A minibinder against a TIGR04255 family protein

The starting design was a 93-residue minibinder with four helices and a C-terminal strand. In the model, that strand lay between two strands of the target, a TIGR04255 family protein from Methanolobus, and paired with both. All structures and changes in binding described here were computed, not measured.

Target sequence: MDNKERIDTIEFFIDSSKYHYNNLKQKLSDSNKPVVDEKGLRNVTGKGRVEVRIPVEFSYQKGFATELYEFYSFISSVMASINGMVDLKCRIVDGYTSERSFSFGEYMSKKGRKKLPDFKDSKIHELIFQNSEWIDEIRVMRNIIQHKPIQTFFQANLVFKAQIEGQEQFNDESHVKMFVPLMHEEPKEVTQFCDEVLINLETLWELIKQEI

Starting binder: MLSREELKRILREALRQPVDLSEEEEEDLVEDVADMIENGLSVREIAREIAADEKFTKYFPAALAAAGAALFLYRYAPRYPFREVTVVVVYDE

Computed backbone of the complex, before any changes:
């Protein structure tokens, strides 16, 4: 495989990640309907508040949760593009010539970098390390997806507005959101997560391309 | 569909978070709301029934939160692989 083919493959997986994210966004939009139809209720501006949280046991049903299909594919495509970027850098800059692709995980270890005969500090090395925290979140998540039982990432947030005194007593602003668990922070809403990942991914790739 | 026993378990779990009902009050409310959900009442219809019942009126925000969670799971599980349902009731006194 020559370096043109490697670049094309990286860009293919970036495009694949965008494709699956767009599908995910569409599926979430199609599913984000009010739980109840309460048109005609008065707006409630009260300060009283009750909140309950109910954990749910996930049970996979064939043909349901196709949002997970798109999210899993998004994660896999992002990680594939990143591994391609690392491998390309190792070959162009660090003298790597093996038939086996060099991975991000190997690159982040000193033992792995010792396999690079011409390894040296470079702008691309700095770029990879500056981005290593969010990339490691993706790598861990891809490993969870591949090796753990199917997990739920979805959270439903239902907001009911009620007027207790003498009037209609319910108005519904309910919606479904999917949240991504993270190692070092609170769960993040999936579209915010994917938007940030794609910005970081594209920025990283454009900067790497400038150095090759 | 959730079984009636699963539905009642969800209702109890939800009610116990915001309020301390007596065992009799809790069971009465749980049975009534479960009946209404199984009979196909909307959350609006359930809210009206709870508001009209003098024994439950003082628990209305908690009862509505529990009914909303239970009804959502009854109608939409397993449509989505949720890890949690959060219900917030905002109300005027």
């Amino acid at each position: 495989m020559d370096n043109k083919e490697r670049i094309d493959t990286i860009e293919f997986f970036i495009d694949s990640s965008k494709y699956h994210y767009n599908n995910l966004k569409q599926k979430l939009s199609d599913s984000n309907k009010p739980v109840v139809d309460e048109k005609g209720l008065r707006n409630v501006t009260g300060k009283g508040r009750v909140e309950v949280r109910i954990p749910v046991e996930f049970s996979y049903q064939k043909g349901f949760a196709t949002e997970l299909y798109e999210f899993y594919s998004f994660i896999s495509s992002v990680m594939a593009s990143i591994n391609g970027m690392v491998d390309l850098k190792c070959r162009i800059v660090d003298g790597y010539t093996s038939e086996r692709s060099f991975s991000f995980g190997e690159y982040m270890s000193k033992k792995g970098r010792k396999k690079l005969p011409d390894f040296k500090d470079s702008k691309i090395h700095e770029l990879i390390f500056q981005n290593s925290e969010w990339i490691d979140e993706i790598r861990v998540m891809r490993n969870i997806i591949q090796h753990k039982p199917i997990q739920t990432f979805f959270q439903a947030n239902l907001v009911f507005k009620a007027q207790i005194e003498g009037q209609e007593q319910f108005n519904d602003e309910s919606h479904v959101k999917m949240f991504v668990p993270l190692m070092h922070e609170e769960p993040k809403e999936v579209t915010q997560f994917c938007d940030e990942v794609l910005i970081n991914l594209e920025t990283l790739w454009e900067l790497i391309k400038q150095e090759i | 569909m959730l079984s009636r026993e699963e539905l009642k378990r969800i209702l109890r779990e939800a009610l116990r978070q915001p309020v301390d009902l007596s065992e009799e009050e809790e069971e009465d409310l749980v049975e009534d709301v479960a009946d209404m959900i199984e009979n196909g009442l909307s959350v609006r219809e359930i809210a009206r029934e709870i508001a009209a019942d003098e024994k439950f009126t003082k628990y209305f925000p908690a009862a509505l939160a529990a009914a909303g969670a239970a009804l959502f799971l009854y109608r939409y599980a397993p449509r989505y692989p949720f890890r949690e349902v959060t219900v917030v009731v905002v109300y005027d006194e």

Binder residues 84 to 92 formed backbone hydrogen bonds with target G48 to I54 on one side and A156 to I164 on the other. The binder's helices covered hydrophobic target residues, including V52, I54, F160 and F170, and the loop preceding its strand lay near V56 and F154. Every swap below was made in the binder.

The first variant, F60D, replaced a helix 4 phenylalanine that grazed target A162 and I164. Judged against the starting design, it conferred diminished predicted binding. No reliable pose emerged, perhaps because a carboxylate is costly beside nonpolar side chains.

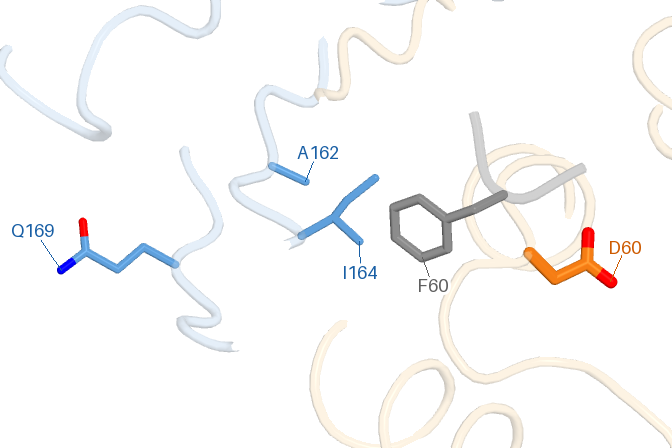
F60D near target A162, I164 and Q169, with the old side chain gray, the new one orange and target residues blue. Throughout, dashed lines are the polar contacts of just the one model drawn; the discussion ignores those that don't recur across predictions.

F82S removed a loop ring that rested on target V56, F154, Q155, A156 and V176. It was predicted to leave binding about unchanged and was not kept. Serine lost that packing but made a backbone hydrogen bond with target F58, which may have compensated.

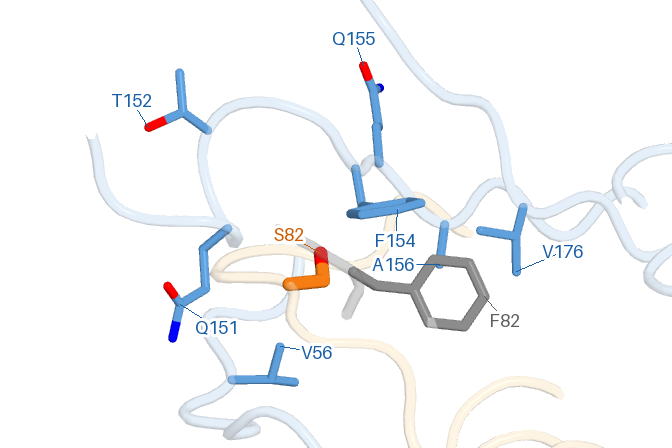
F82S beside target V56, F154, A156 and V176.

L64D changed a helix 4 leucine that sat against target F160. The modelled interaction was greatly weakened. The binder had no dependable placement, and burying a charge against an aromatic ring was the likely cost.

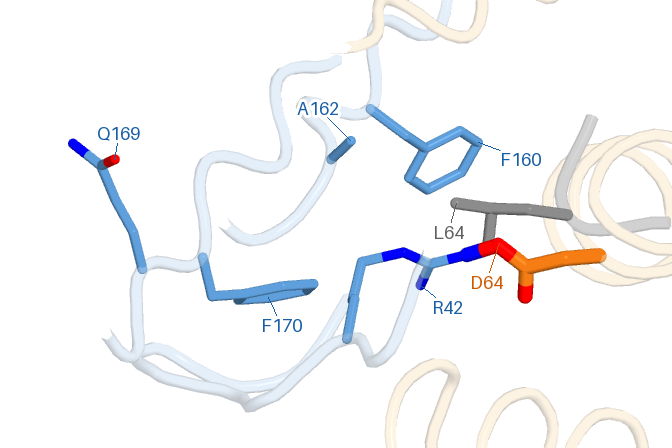
L64D beside target F160, A162 and F170.

R83Y, E84R and V87H came together. R83 had paired through its backbone with target V56 and F154, E84 had a salt bridge to R53, and V87 contacted V52, L158 and F160. Against the running best, predicted binding was sharply diminished. The pose was uncertain. Arginine facing R53 and polar histidine among hydrophobic residues were both plausible causes.

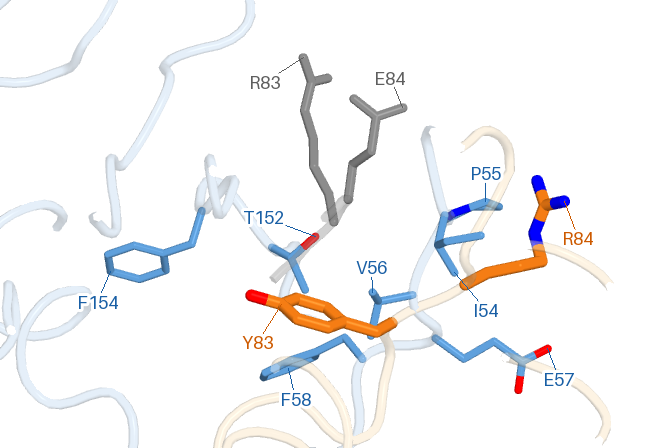
E84R and R83Y, overlaid on the earlier pose, near target I54, V56 and F154.

V90Y altered a strand residue that held target F160 and A162 through backbone hydrogen bonds. It was predicted to strengthen binding and became the running best. Tyrosine kept those bonds and reached target R49 and V159, probably adding useful packing across both flanking strands.

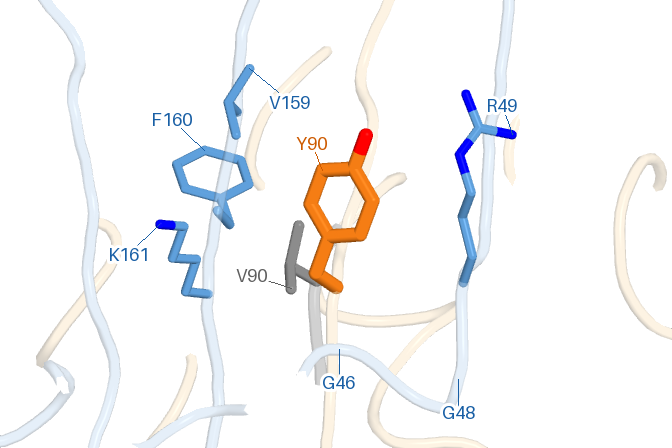
V90Y beside target R49, V159 and F160.

A77I, P78D and V88T were combined next. Loop residues A77 and P78 had only brushed target F58 and F64, while V88 lay against R49 and E51. The modelled interaction was strengthened, and all three swaps were carried forward. I77 skimmed target V56, D78 made no lasting contact, and T88 retained R49 and its backbone pairing. Helix 3 also gained contacts with target F170. Threonine may suit a strand position with charged neighbours, but no swap could be credited alone.

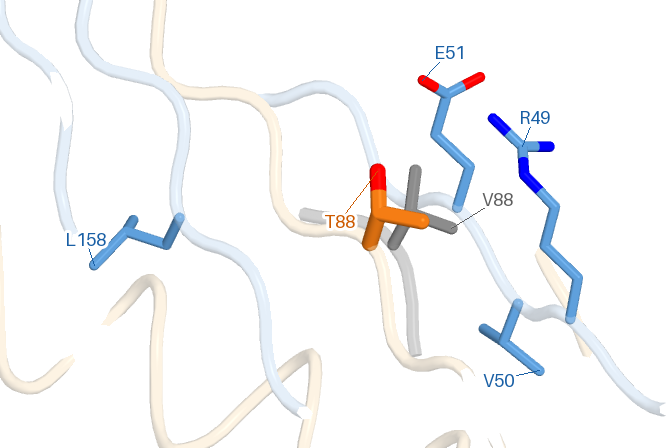
V88T beside target R49, E51 and L158.

Another variant carried F60N, Y80R and E84K. F60 had touched target I164, Y80 had hydrogen-bonded to S31 and E67 while lying on F154 and V176, and E84 had met R53. Judged against the running best, the set conferred much poorer predicted binding. No convincing pose was found. Losing either ring, or putting lysine near R53, could have been responsible.

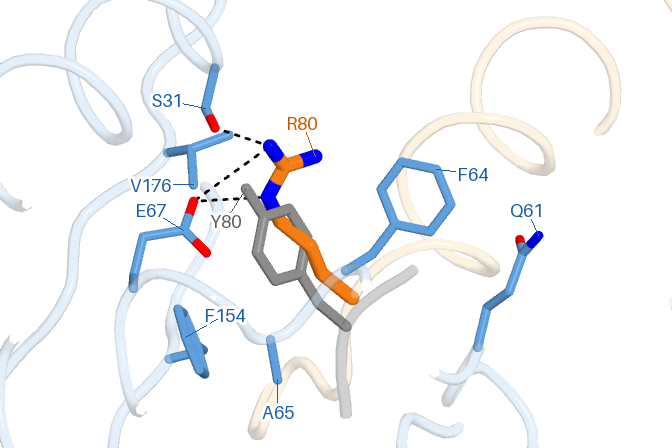
Y80R among target S31, E67, F154 and V176.

L73W enlarged a helix 4 residue in contact with target V56. It was predicted to weaken binding greatly. Tryptophan lay on I54 instead, while binder F82 lost V56 and P81 lost its backbone bond to F154. The bulky ring probably disturbed the neighbouring loop.

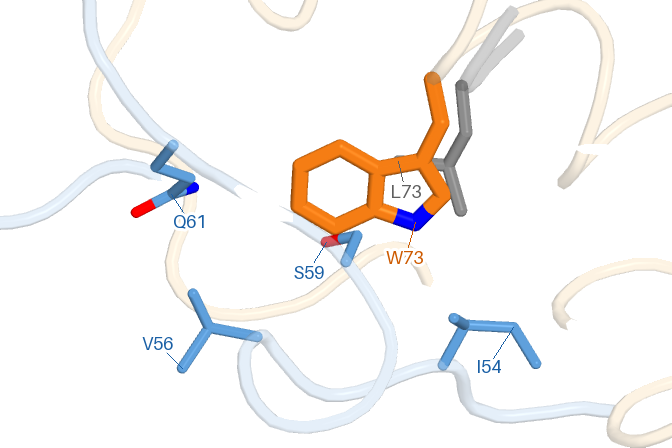
L73W near target I54 and V56.

I10V, L73M and V85P followed. I10 had grazed target I54, L73 had touched V56, and V85 had paired with I54 while contacting A156 and L158. The computed interaction was much weaker, with no trustworthy pose. Proline was the chief suspect, since it lacks the backbone NH used in strand pairing, although it was not tested alone.

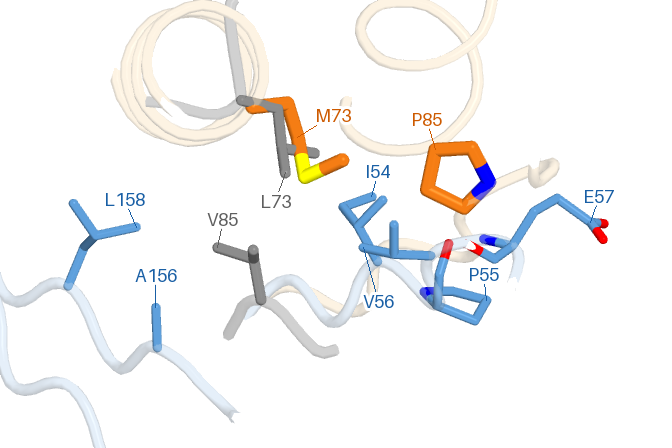
V85P and L73M, overlaid on the earlier pose, near target I54, V56, A156 and L158.

P61D, Y80L and F82T replaced a proline lying on target V50 and I164 and both loop rings beside F154 and V176. Relative to the running best, predicted binding fell steeply. The placement was unresolved. Because position 82 had tolerated serine, the new charge at 61 or the loss of Y80 seemed likelier explanations.

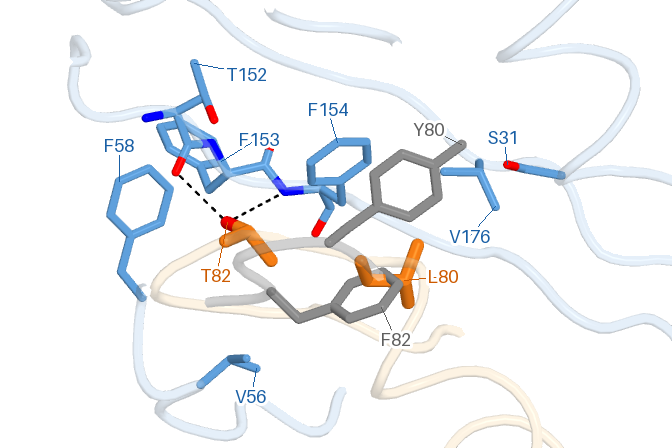
F82T and Y80L near target S31, V56, F154 and V176.

F82W enlarged the ring resting on target V56, F154 to A156 and V176. It was predicted to strengthen binding and was kept. Tryptophan touched the same residues, and elsewhere binder A14 reached target V52, T88 hydrogen-bonded to E51, and Y90 met G46. Given the serine result, a ring here appeared dispensable, yet the larger indole may have filled the site better.

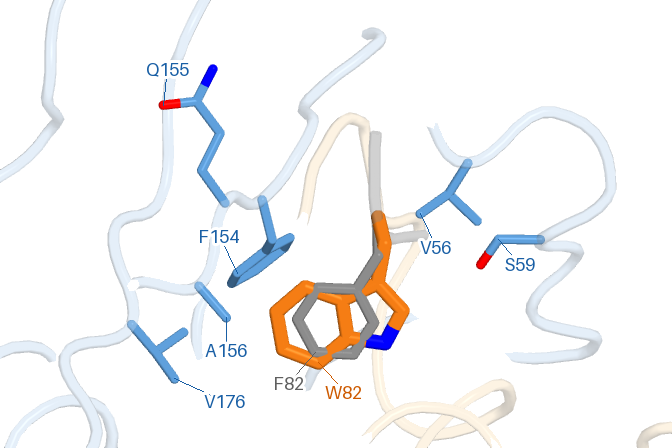
F82W among target V56, F154, A156 and V176.

F60Y, D92K and E93Q were applied together. F60 had contacted target A162 and I164, D92 had lain on V44 and hydrogen-bonded to T45 and G46, and E93 had brushed I164 and E165. The modelled interaction was greatly weakened. Y60 and Q93 kept their predecessors' contacts, but K92 retained only backbone pairing. This suggested that aspartate's hold on the target loop mattered.

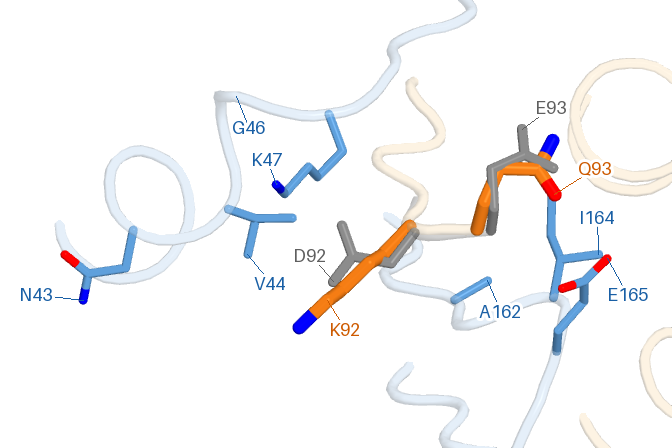
D92K and E93Q near target V44, G46, I164 and E165.

F60Y was then made alone, adding a hydroxyl to the ring on target A162 and I164. Judged against the running best, it conferred essentially no change in predicted binding and was not adopted. Tyrosine still touched I164, so either ring seemed acceptable. The preceding loss therefore more likely came from the C-terminal swaps.

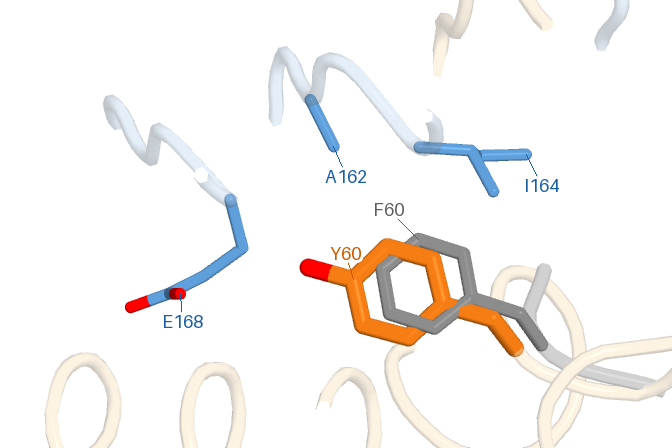
F60Y near target A162, I164 and E168.

R9Y, R79W and W82M changed an arginine skimming target F58, another salt-bridged to E67, and the tryptophan beside V56 and F154. They were predicted to weaken binding. Y9 settled on target F58 and W79 on G63 and F64, but the salt bridge disappeared, M82 missed V176, and binder Y80 lost its bond to S31. The new packing apparently did not cover these losses.

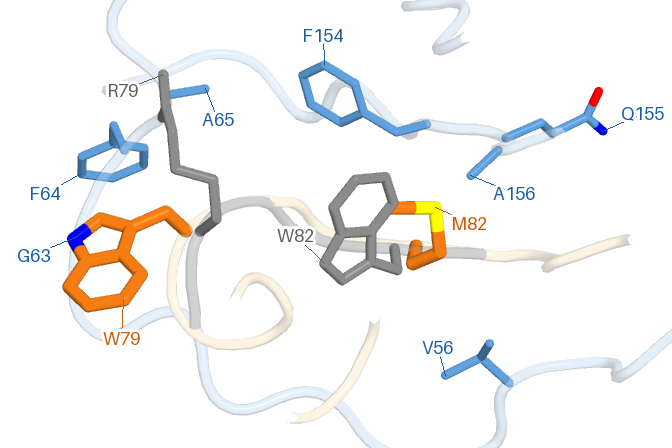
W82M and R79W near target V56, F64 and F154.

E13K reversed the charge of a helix 1 residue lying on target I54. The modelled interaction was roughly preserved, and the running best stood. Lysine kept that contact and formed a salt bridge with target E57, which may have been too exposed to water to add much.

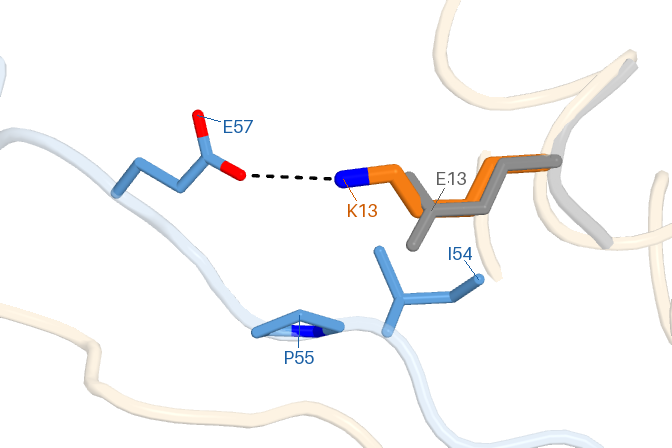
E13K beside target I54 and E57.

F60Y, L64I and Y91D came as a group. F60 had touched target A162 and I164, L64 had rested on F160, and Y91 had contacted G48, R49 and I164, with a backbone bond to G48. Against the running best, predicted binding was heavily diminished. Y60 shifted to target V44, I64 shifted to F170, and D91 kept only I164. Since F60Y alone was tolerated, the other swaps were the likelier causes.

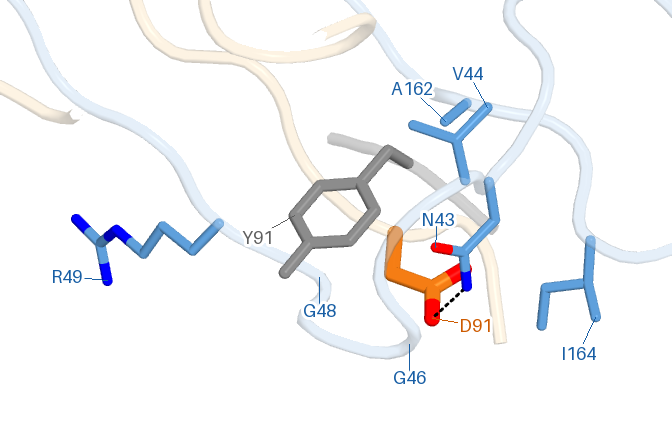
Y91D near target G48, R49 and I164.

V43I lengthened a helix 3 side chain on target F160 and F170. It was predicted to leave binding about unchanged and was not retained. Isoleucine touched the same rings, so the extra carbon apparently added little.

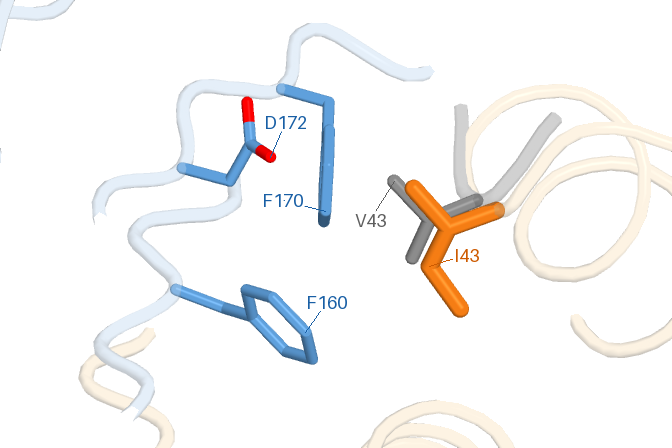
V43I beside target F160 and F170.

The best design overall carried A77I, P78D, F82W, V88T and V90Y. Its predicted binding was far better than that of the start, and its interface was modelled with confidence.

Final binder: MLSREELKRILREALRQPVDLSEEEEEDLVEDVADMIENGLSVREIAREIAADEKFTKYFPAALAAAGAALFLYRYIDRYPWREVTVTVYYDE

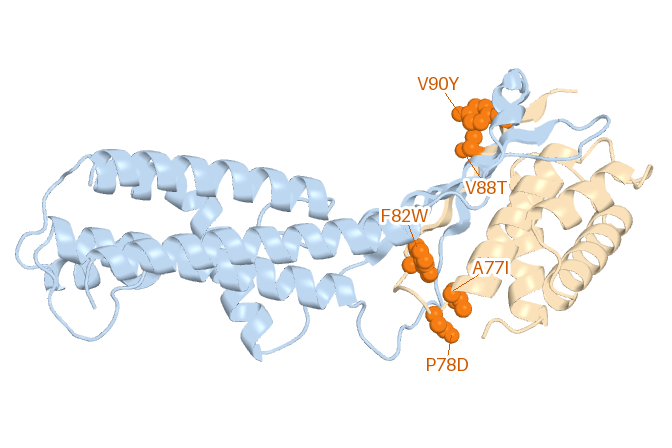
The whole final complex, with the target pale blue, the binder pale orange and side chains that differ from the start as orange spheres.

For this target, the predictions favored an unbroken binder strand from 84 to 92, paired along both edges, with hydrophobic V85, V87 and V89 facing target L158 and F160. Single swaps gave the clearest guidance: tyrosine at 90, tryptophan at 82, leucine over aspartate at 64 and over tryptophan at 73, and either phenylalanine or tyrosine at 60. Grouped swaps more tentatively supported threonine at 88, tyrosine at 80 and 91, glutamate at 84 opposite target R53, and aspartate at 92 against target T45 and G46. Positions 13 and 43 tolerated the swaps tried. The predictions argued against charge on the hydrophobic patches and excess bulk at 73 and, less certainly, against proline within the strand or a positive side chain facing target R53.